Sequence changes in a minibinder against a DUF3052 protein

The target was a DUF3052 domain-containing protein from Actinomycetes, and the sequence used may represent a single domain of it. Its binding site combined a stretch of strand with nearby helices and carried many positively charged side chains.

Target sequence: MTDTDARARKLQLKPGSTLWIWPVGTATEHLAVSGFEGTDIDEADVAIIFAANQAEVDEVLAEHGDALAKTRVVWIVYAKGNKTDMNRDTLWVQLAEHGFKAVSQVSYSTTLSALRVRLLKDSERAPA

Starting minibinder, 93 residues: NLFFYYFFLLKNFNEPGVLDLLEFIQNAVGDTETDDEEDLKFFDEVLDEIEELQDIIMDSKSEKKKKEGLKKLVELAERVEKRAEEIEERLNQ

Folding the sequences together gives this model.
């Protein structure tokens, strides 16, 4: 297990960080980070969202957006290579529609990217 | 190589391109295995500096501050790449 390994570090996990993983029941896919306790979203230090498509991004942001706006680190994990109906370009627009913005990126695996997102700041909502 | 990437972003500043540079650095930090405490301290400092620089580059309304941040990010990338190469050479000997 890779509970203190390099992947945890690049995902901004600190010693004692708690995780929220969405959707529920995808534990085998994200076991690449271990040694961190799962919690509900309101108590989580880091949120990791495994989104299969645009509809799932809409679902998680609509249902959990207020809590995610308060979470220190939020990752949306998505498939590389335009294999689905979403990519970074579509996420750029989709996130803004929900009041979020992409601010960083890492490779999650050879097939998955992780995009770090946060709530838009007031200065970003109406620049002109 | 990183200087070409820096010049490209200066000429054609775009936030998606900045994400690519951030990904390069953070992947290098995450993909370099070490249990040496000085290496781990260096990487923790890199990640702290990345947090600061990504805020400046992504959030500032000043083109001057964005360019200064990009320069610092490229310099950081060079330091990380060099350190990662030194670590891998040390561990493979």
């Amino acid at each position: 297990m890779t509970d203190t390994d390099a992947r945890a570090r690049k995902l901004q996990l600190k010693p004692g960080s708690t995780l929220w993983i969405w959707p529920v029941g995808t534990a085998t896919e994200h076991l690449a980070v271990s040694g961190f306790e799962g919690t509900d979203i309101d108590e989580a230090d880091v949120a990791i969202i495994f989104a299969a498509n645009q509809a799932e991004v809409d679902e998680v942001l609509a249902e959990h957006g207020d809590a995610l706006a308060k979470t220190r680190v939020v990752w949306i994990v998505y498939a590389k290579g335009n294999k689905t109906d979403m990519n970074r370009d579509t996420l750029w627009v989709q996130l803004a529609e929900h009041g979020f913005k992409a601010v960083s990126q890492v490779s999650y695996s050879t097939t998955l990217s992780a995009l770090r997102v946060r709530l838009l700041k007031d200065s970003e909502r109406a620049p002109a | 190589n990183l200087f070409f990437y820096y010049f490209f972003l200066l000429k054609n500043f775009n936030e998606p391109g900045v994400l690519d540079l951030l990904e390069f650095i953070q992947n290098a930090v995450g993909d370099t295995e070490t249990d040496d405490e000085e290496d781990l301290k260096f990487f923790d400092e890199v990640l702290d500096e990345i947090e600061e620089l990504q805020d400046i580059i992504m959030d500032s309304k000043s083109e001057k501050k964005k360019k200064e941040g990009l320069k610092k990010l490229v310099e950081l990338a060079e330091r990380v790449e060099k350190r990662a190469e030194e670590i891998e050479e040390r561990l493979n000997q």

The site centred on target residues K101 to S107, flanked by R88 and W92, by R9 and K10, and by R116, R118 and K121. The binder met this surface mainly with its second and third helices. Every structure and outcome described here came from a model's predictions, and binding was never measured. Each mutant was compared with the parent sequence, meaning the best design up to that point.

1. E23H changed a glutamate in the binder's second helix that lay against target Q105 and V106. It hydrogen-bonded to Q105, including backbone to backbone, and to the backbone of S107. Predicted affinity fell sharply, and the starting design remained the parent. The model could not place the mutant reliably, so its contacts were unknown. Histidine may have been unable to reproduce the glutamate's fit along the strand.

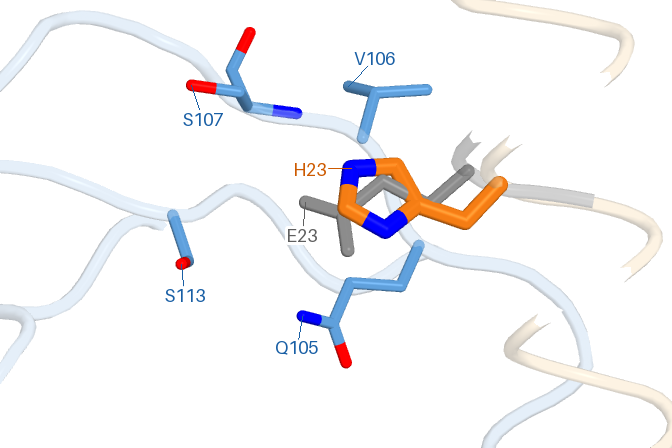
E23H beside target Q105, V106 and S107, with the old side chain in gray, the new one in orange and target residues in blue. Here and below, any dashes link polar atoms that lie close in one sampled model; some don't hold up in repeat predictions, and the text doesn't count them.

2. N27D altered a second-helix asparagine that hydrogen-bonded to target K10 and the backbone of S107. The mutant was predicted to bind better and became the parent sequence. D27 kept the S107 contacts and formed a salt bridge with K10, although binder P16 and L19 lost touch with target R88. Aspartate has nearly the shape of asparagine, so it probably added attraction to the lysine while preserving the local fit.

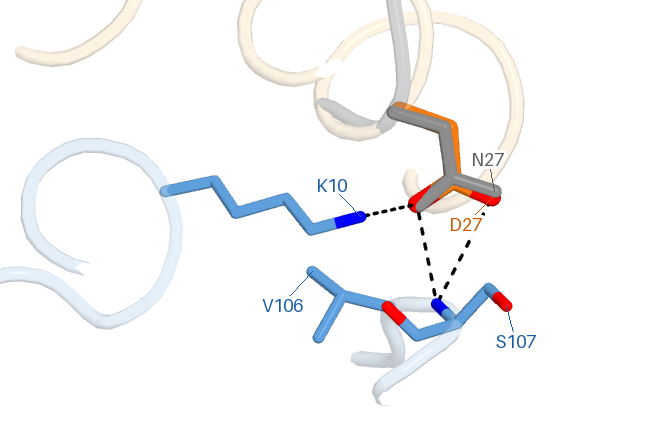
N27D with target K10, V106 and S107.

3. P16M replaced a second-helix proline that rested against target W92. Predicted affinity was about the same, and the change was not kept. Methionine touched both W92 and target D89, but the extra contact may have been too small to repay the cost of ordering a flexible side chain.

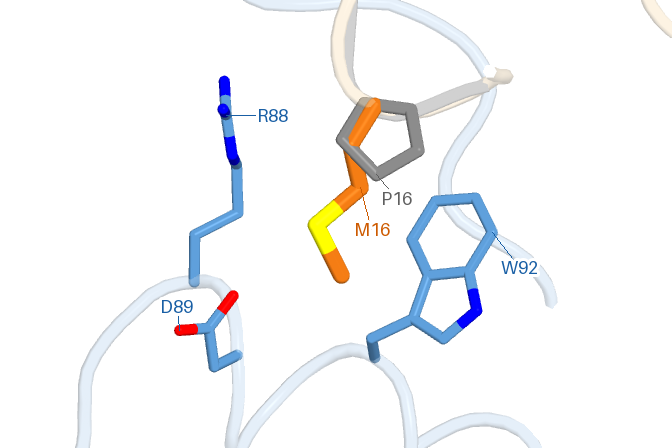
P16M near target R88, D89 and W92.

4. E23W was combined with K61S. Binder E23 lay along target Q105 to S107, while K61, in a loop, touched target S123. The modelled interaction was essentially unchanged, and the parent sequence stayed. W23 lost the hydrogen bonds to Q105 but still lay against Q105 and V106 and bonded to S107, whereas S61 made no lasting contact. Binder P16 and L19 regained target R88, and D27 added a hydrogen bond to S107. Gains may have balanced losses, and in this setting glutamate was not essential at position 23.

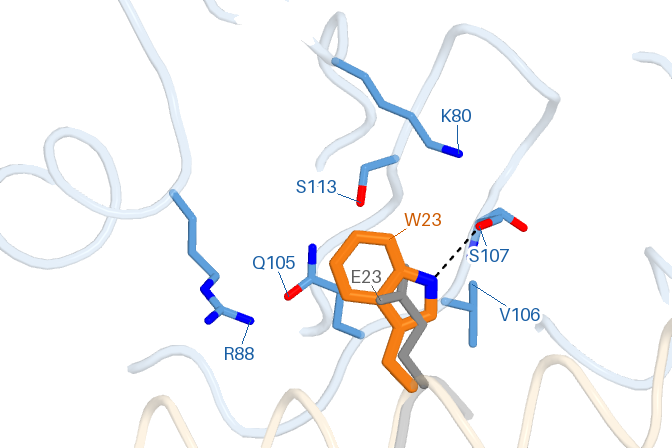
E23W among target R88, Q105, V106 and S107.

5. E15P removed a second-helix glutamate that touched target W92 and formed a salt bridge with K101. The mutant was predicted to bind about as well as the parent and was set aside. P15 still touched W92. Binder D59 picked up a salt bridge with K101, and other contacts shifted around target R88, W92 and V103, which may have made up for the missing glutamate.

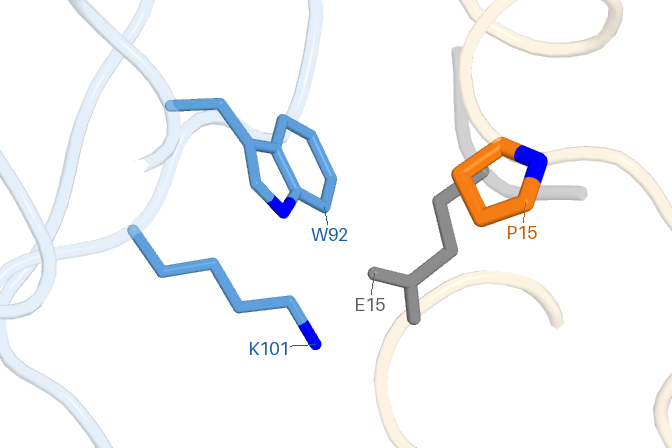
E15P next to target W92 and K101.

6. E23R and D59T replaced two acidic binder residues. E23 bonded to the target strand, and D59, in the third helix, formed salt bridges with target R118 and K121 while lying near the similarly charged E124. The pair was predicted to diminish binding greatly and was dropped. No dependable bound arrangement emerged. Making the binder more positive plausibly worked against this basic site, but neither change was tested alone.

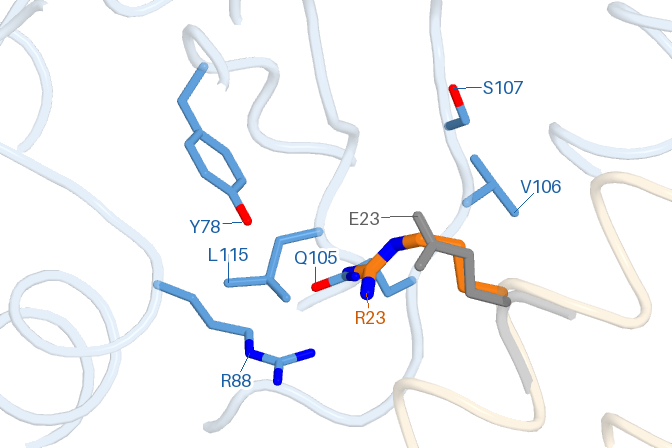
E23R, with the mutant laid onto the earlier design's pose, near target R88, Q105, V106 and S107.

7. E33K reversed the charge of a binder loop residue that sat close to another acid, target D3. Predicted affinity hardly moved, so the parent was retained. K33 turned the repulsion into a salt bridge with D3. Such a pair may be worth little in a loop, where motion and surrounding water can weaken it.

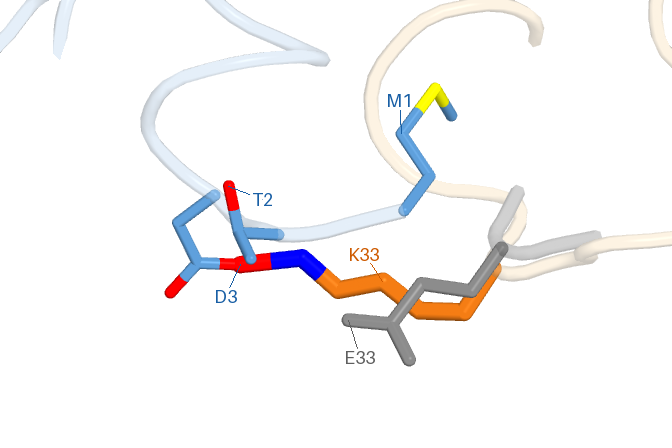
E33K alongside target M1, T2 and D3.

8. E15V put valine in place of the binder glutamate that contacted target W92 and K101. The modelled interaction was about as strong as before, and E15 stayed. V15 touched W92 without the salt bridge, while binder L19 traded W92 for R88 and P16 and Q54 each lost a target contact. Together with E15P, this suggested that the charge at position 15 contributed little.

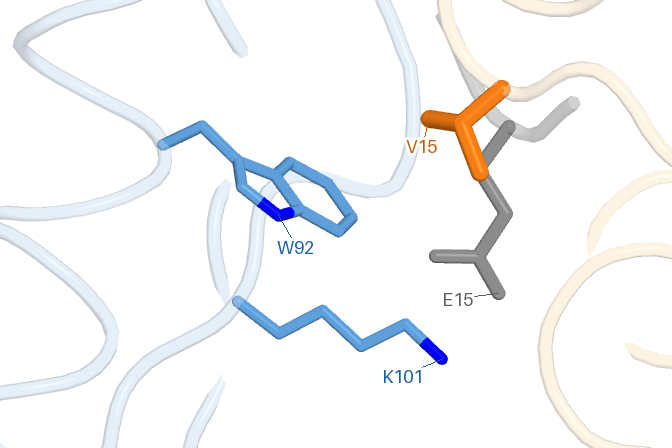
E15V with target W92 and K101.

9. L19F enlarged a second-helix leucine nestled against target W92, V103 and S104. This mutant was predicted to bind far worse and was discarded. F19 reached more of the target, adding R88, A102 and L115. However, binder E15 lost its salt bridge with K101, which paired with D59 instead, and P16 and L40 lost their target contacts. The ring was probably too bulky for the space and disturbed the surrounding fit, a reminder that more contact need not mean better packing.

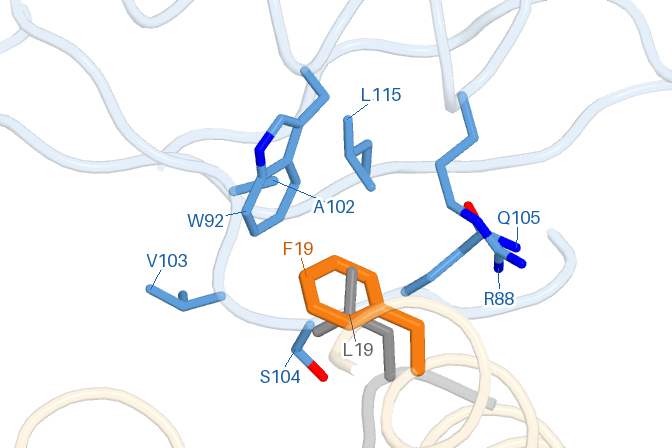
L19F surrounded by target R88, W92, A102, V103, S104 and L115.

10. D44Y and E51R both lay in the binder's third helix. D44 formed a salt bridge with target R9, and E51 paired with R116 and hydrogen-bonded to Q12. Predicted affinity was lower, and neither change was carried forward. Y44 still touched R9 and R51 touched Q12, but both salt bridges were gone. Lost charge pairing was the likely cause, though the share due to each change was unknown.

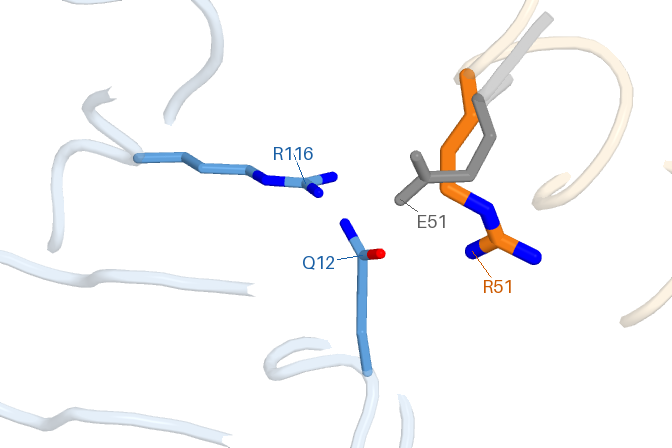
E51R near target Q12 and R116.

11. L22R came with M58Q. In the second helix, L22 rested on target S104, and in the third, M58 touched V103 and made a backbone hydrogen bond to K101. The modelled interaction got much weaker, leaving the parent in place. The complex was too uncertain for contacts to be read. Both changes put polar groups where hydrophobic ones had met the strand, so either could have contributed.

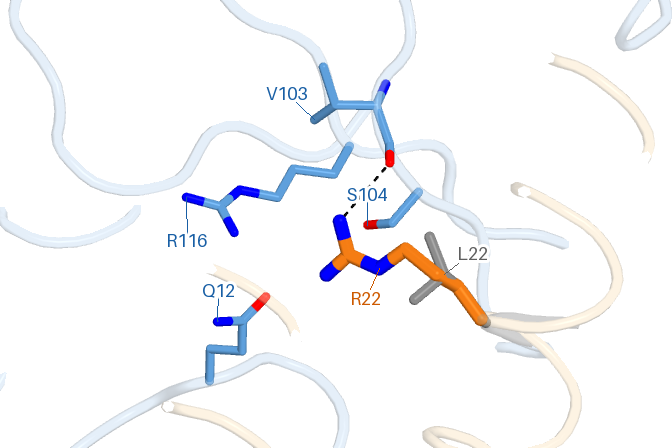
L22R with target Q12, V103, S104 and R116.

12. P16E and G30L changed opposite ends of the second helix, where P16 touched target W92 and G30 only grazed A6 and K10. Predicted affinity fell steeply, and the mutant was rejected. The model found no convincing way to seat it on the target. Leucine may have crowded the space beside the target helix, but an effect of the new glutamate could not be excluded.

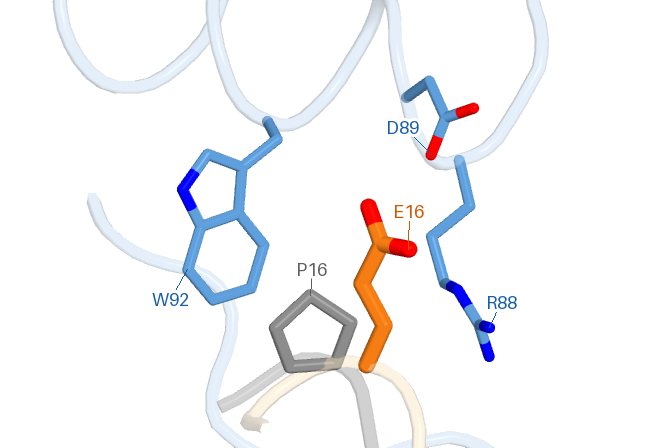
P16E beside target R88, D89 and W92.

13. L22R was made alone, replacing the binder leucine next to target S104. It was predicted to diminish binding severely and was not kept. Again the binder could not be placed with confidence, so L22R was enough to cause a large loss without M58Q. A long, charged side chain was probably hard to accommodate against the strand, particularly with target R116 in the vicinity.

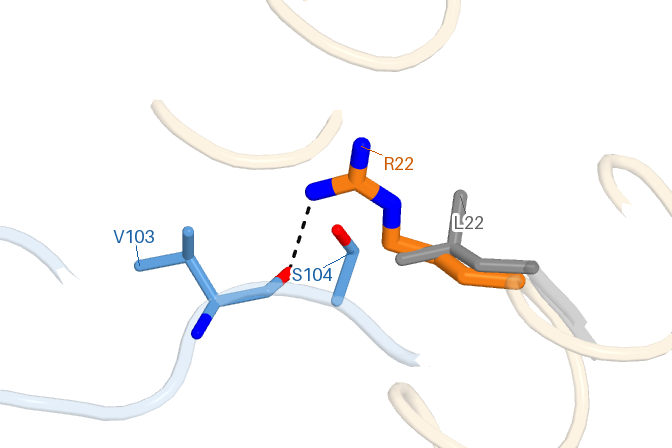
L22R next to target V103 and S104.

14. L40W enlarged a third-helix leucine that touched target M1. Predicted affinity stayed roughly level, and the parent sequence was unchanged. W40 reached target M1, A6 and R9, and binder D44 also settled against R9. These added contacts did not explain the lack of benefit, though they suggested that this position had room to spare.

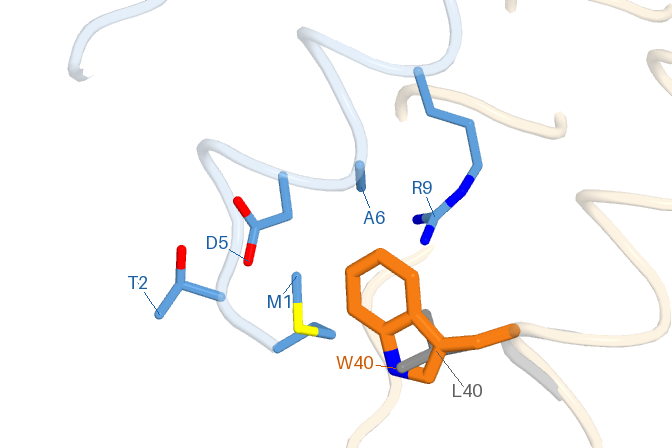
W40 from the L40W change, with target M1, A6 and R9.

15. Y5K was paired with Q26I. Y5, in the first helix, had no persistent target contact, while Q26, in the second, touched target V106 and hydrogen-bonded to S104 and the backbone of Q105. Predicted affinity rose, and both changes joined N27D in the parent sequence. K5 remained out of contact, and I26 gave up the hydrogen bonds to lie against target K10 and V106. Hydrophobic contact with valine and the lysine's carbon chain may have been worth more than polar bonds that compete with water. Without either single mutant, however, the gain belonged to the pair.

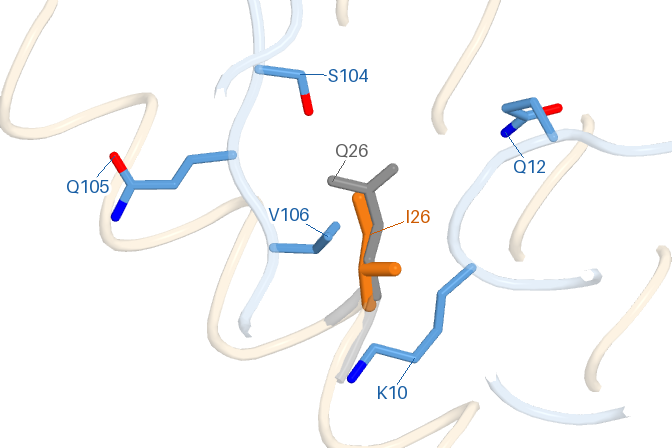
Q26I among target K10, S104, Q105 and V106.

16. P16M and M58F replaced the binder proline on target W92 and the methionine at K101 and V103. The mutant was predicted to bind worse, so the parent stood. M16 touched target R88, D89 and W92. F58 touched K101 and V103 but lacked the backbone hydrogen bond, and binder Q54 lost contact with V103. Because P16M alone had been neutral, the rigid ring was the likelier cause, although that test used an earlier parent.

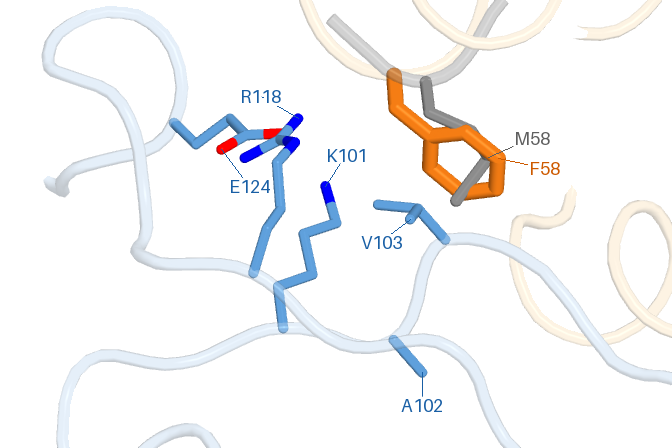
M58F near target K101, V103 and R118.

17. G30V was combined with M58F. Binder G30 lightly brushed target M1, A6 and K10, and M58 contacted K101 and V103. Predicted affinity was far lower, and the changes were dropped. V30 pressed against A6 and K10, while neighbouring binder D31 lost its salt bridge with K10. F58 kept only V103, which binder Q54 again lost. Added bulk at position 30 may have compounded a poor fit at 58, but the two effects were not separated.

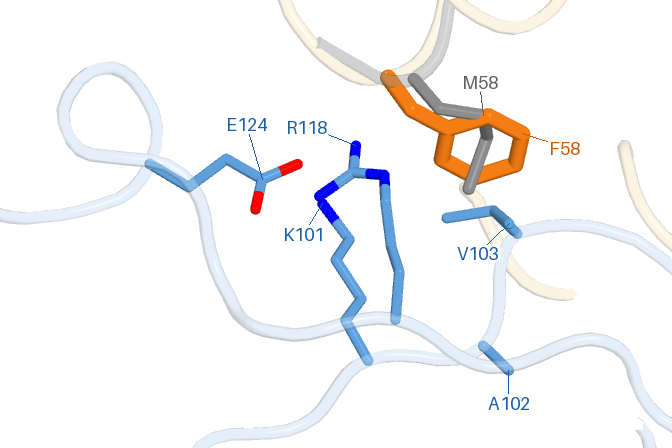
M58F with target K101, A102, V103, R118 and E124.

The best design carried Y5K, Q26I and N27D. It was predicted to bind far better than the starting design, and its interface was modelled with confidence.

Final sequence: NLFFKYFFLLKNFNEPGVLDLLEFIIDAVGDTETDDEEDLKFFDEVLDEIEELQDIIMDSKSEKKKKEGLKKLVELAERVEKRAEEIEERLNQ

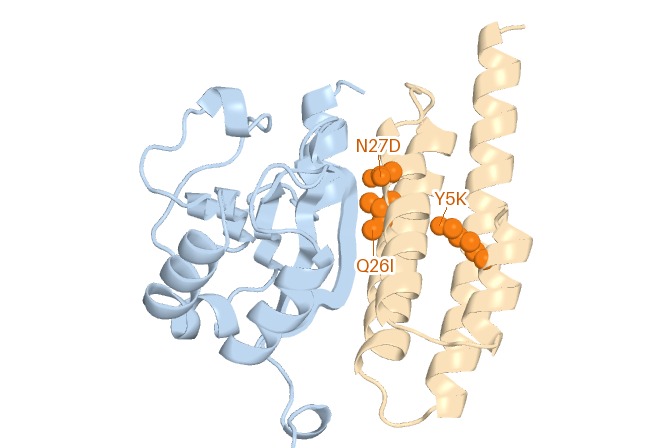
The whole final complex, with the target in pale blue, the binder in pale orange and the side chains changed by Y5K, Q26I and N27D as orange spheres.

The predictions favored a binder that laid moderately sized hydrophobic side chains along the target strand: L19 against W92, V103 and S104, L22 against S104, I26 against V106 and K10, and M58 against V103. Binder E23 and Q54 supplied hydrogen bonds to that strand. Around this core, acidic binder residues matched the target's positive charges, with D27 and D31 at K10, D20 at R88, D44 at R9, E51 at R116, and D59 at R118 and K121. Of these acids, only D27 had its benefit shown by a single change.

The predictions argued against phenylalanine at binder position 19, arginine at 22 and histidine at 23. Less directly, paired changes counted against arginine at 23, branched side chains in place of G30, phenylalanine at 58 and removal of the third helix's interface acids. Positions 15, 16, 33 and 40 tolerated the single changes tried but gained nothing from them. Overall, the model favored a snug, uncrowded fit along the strand, bordered by negative charge.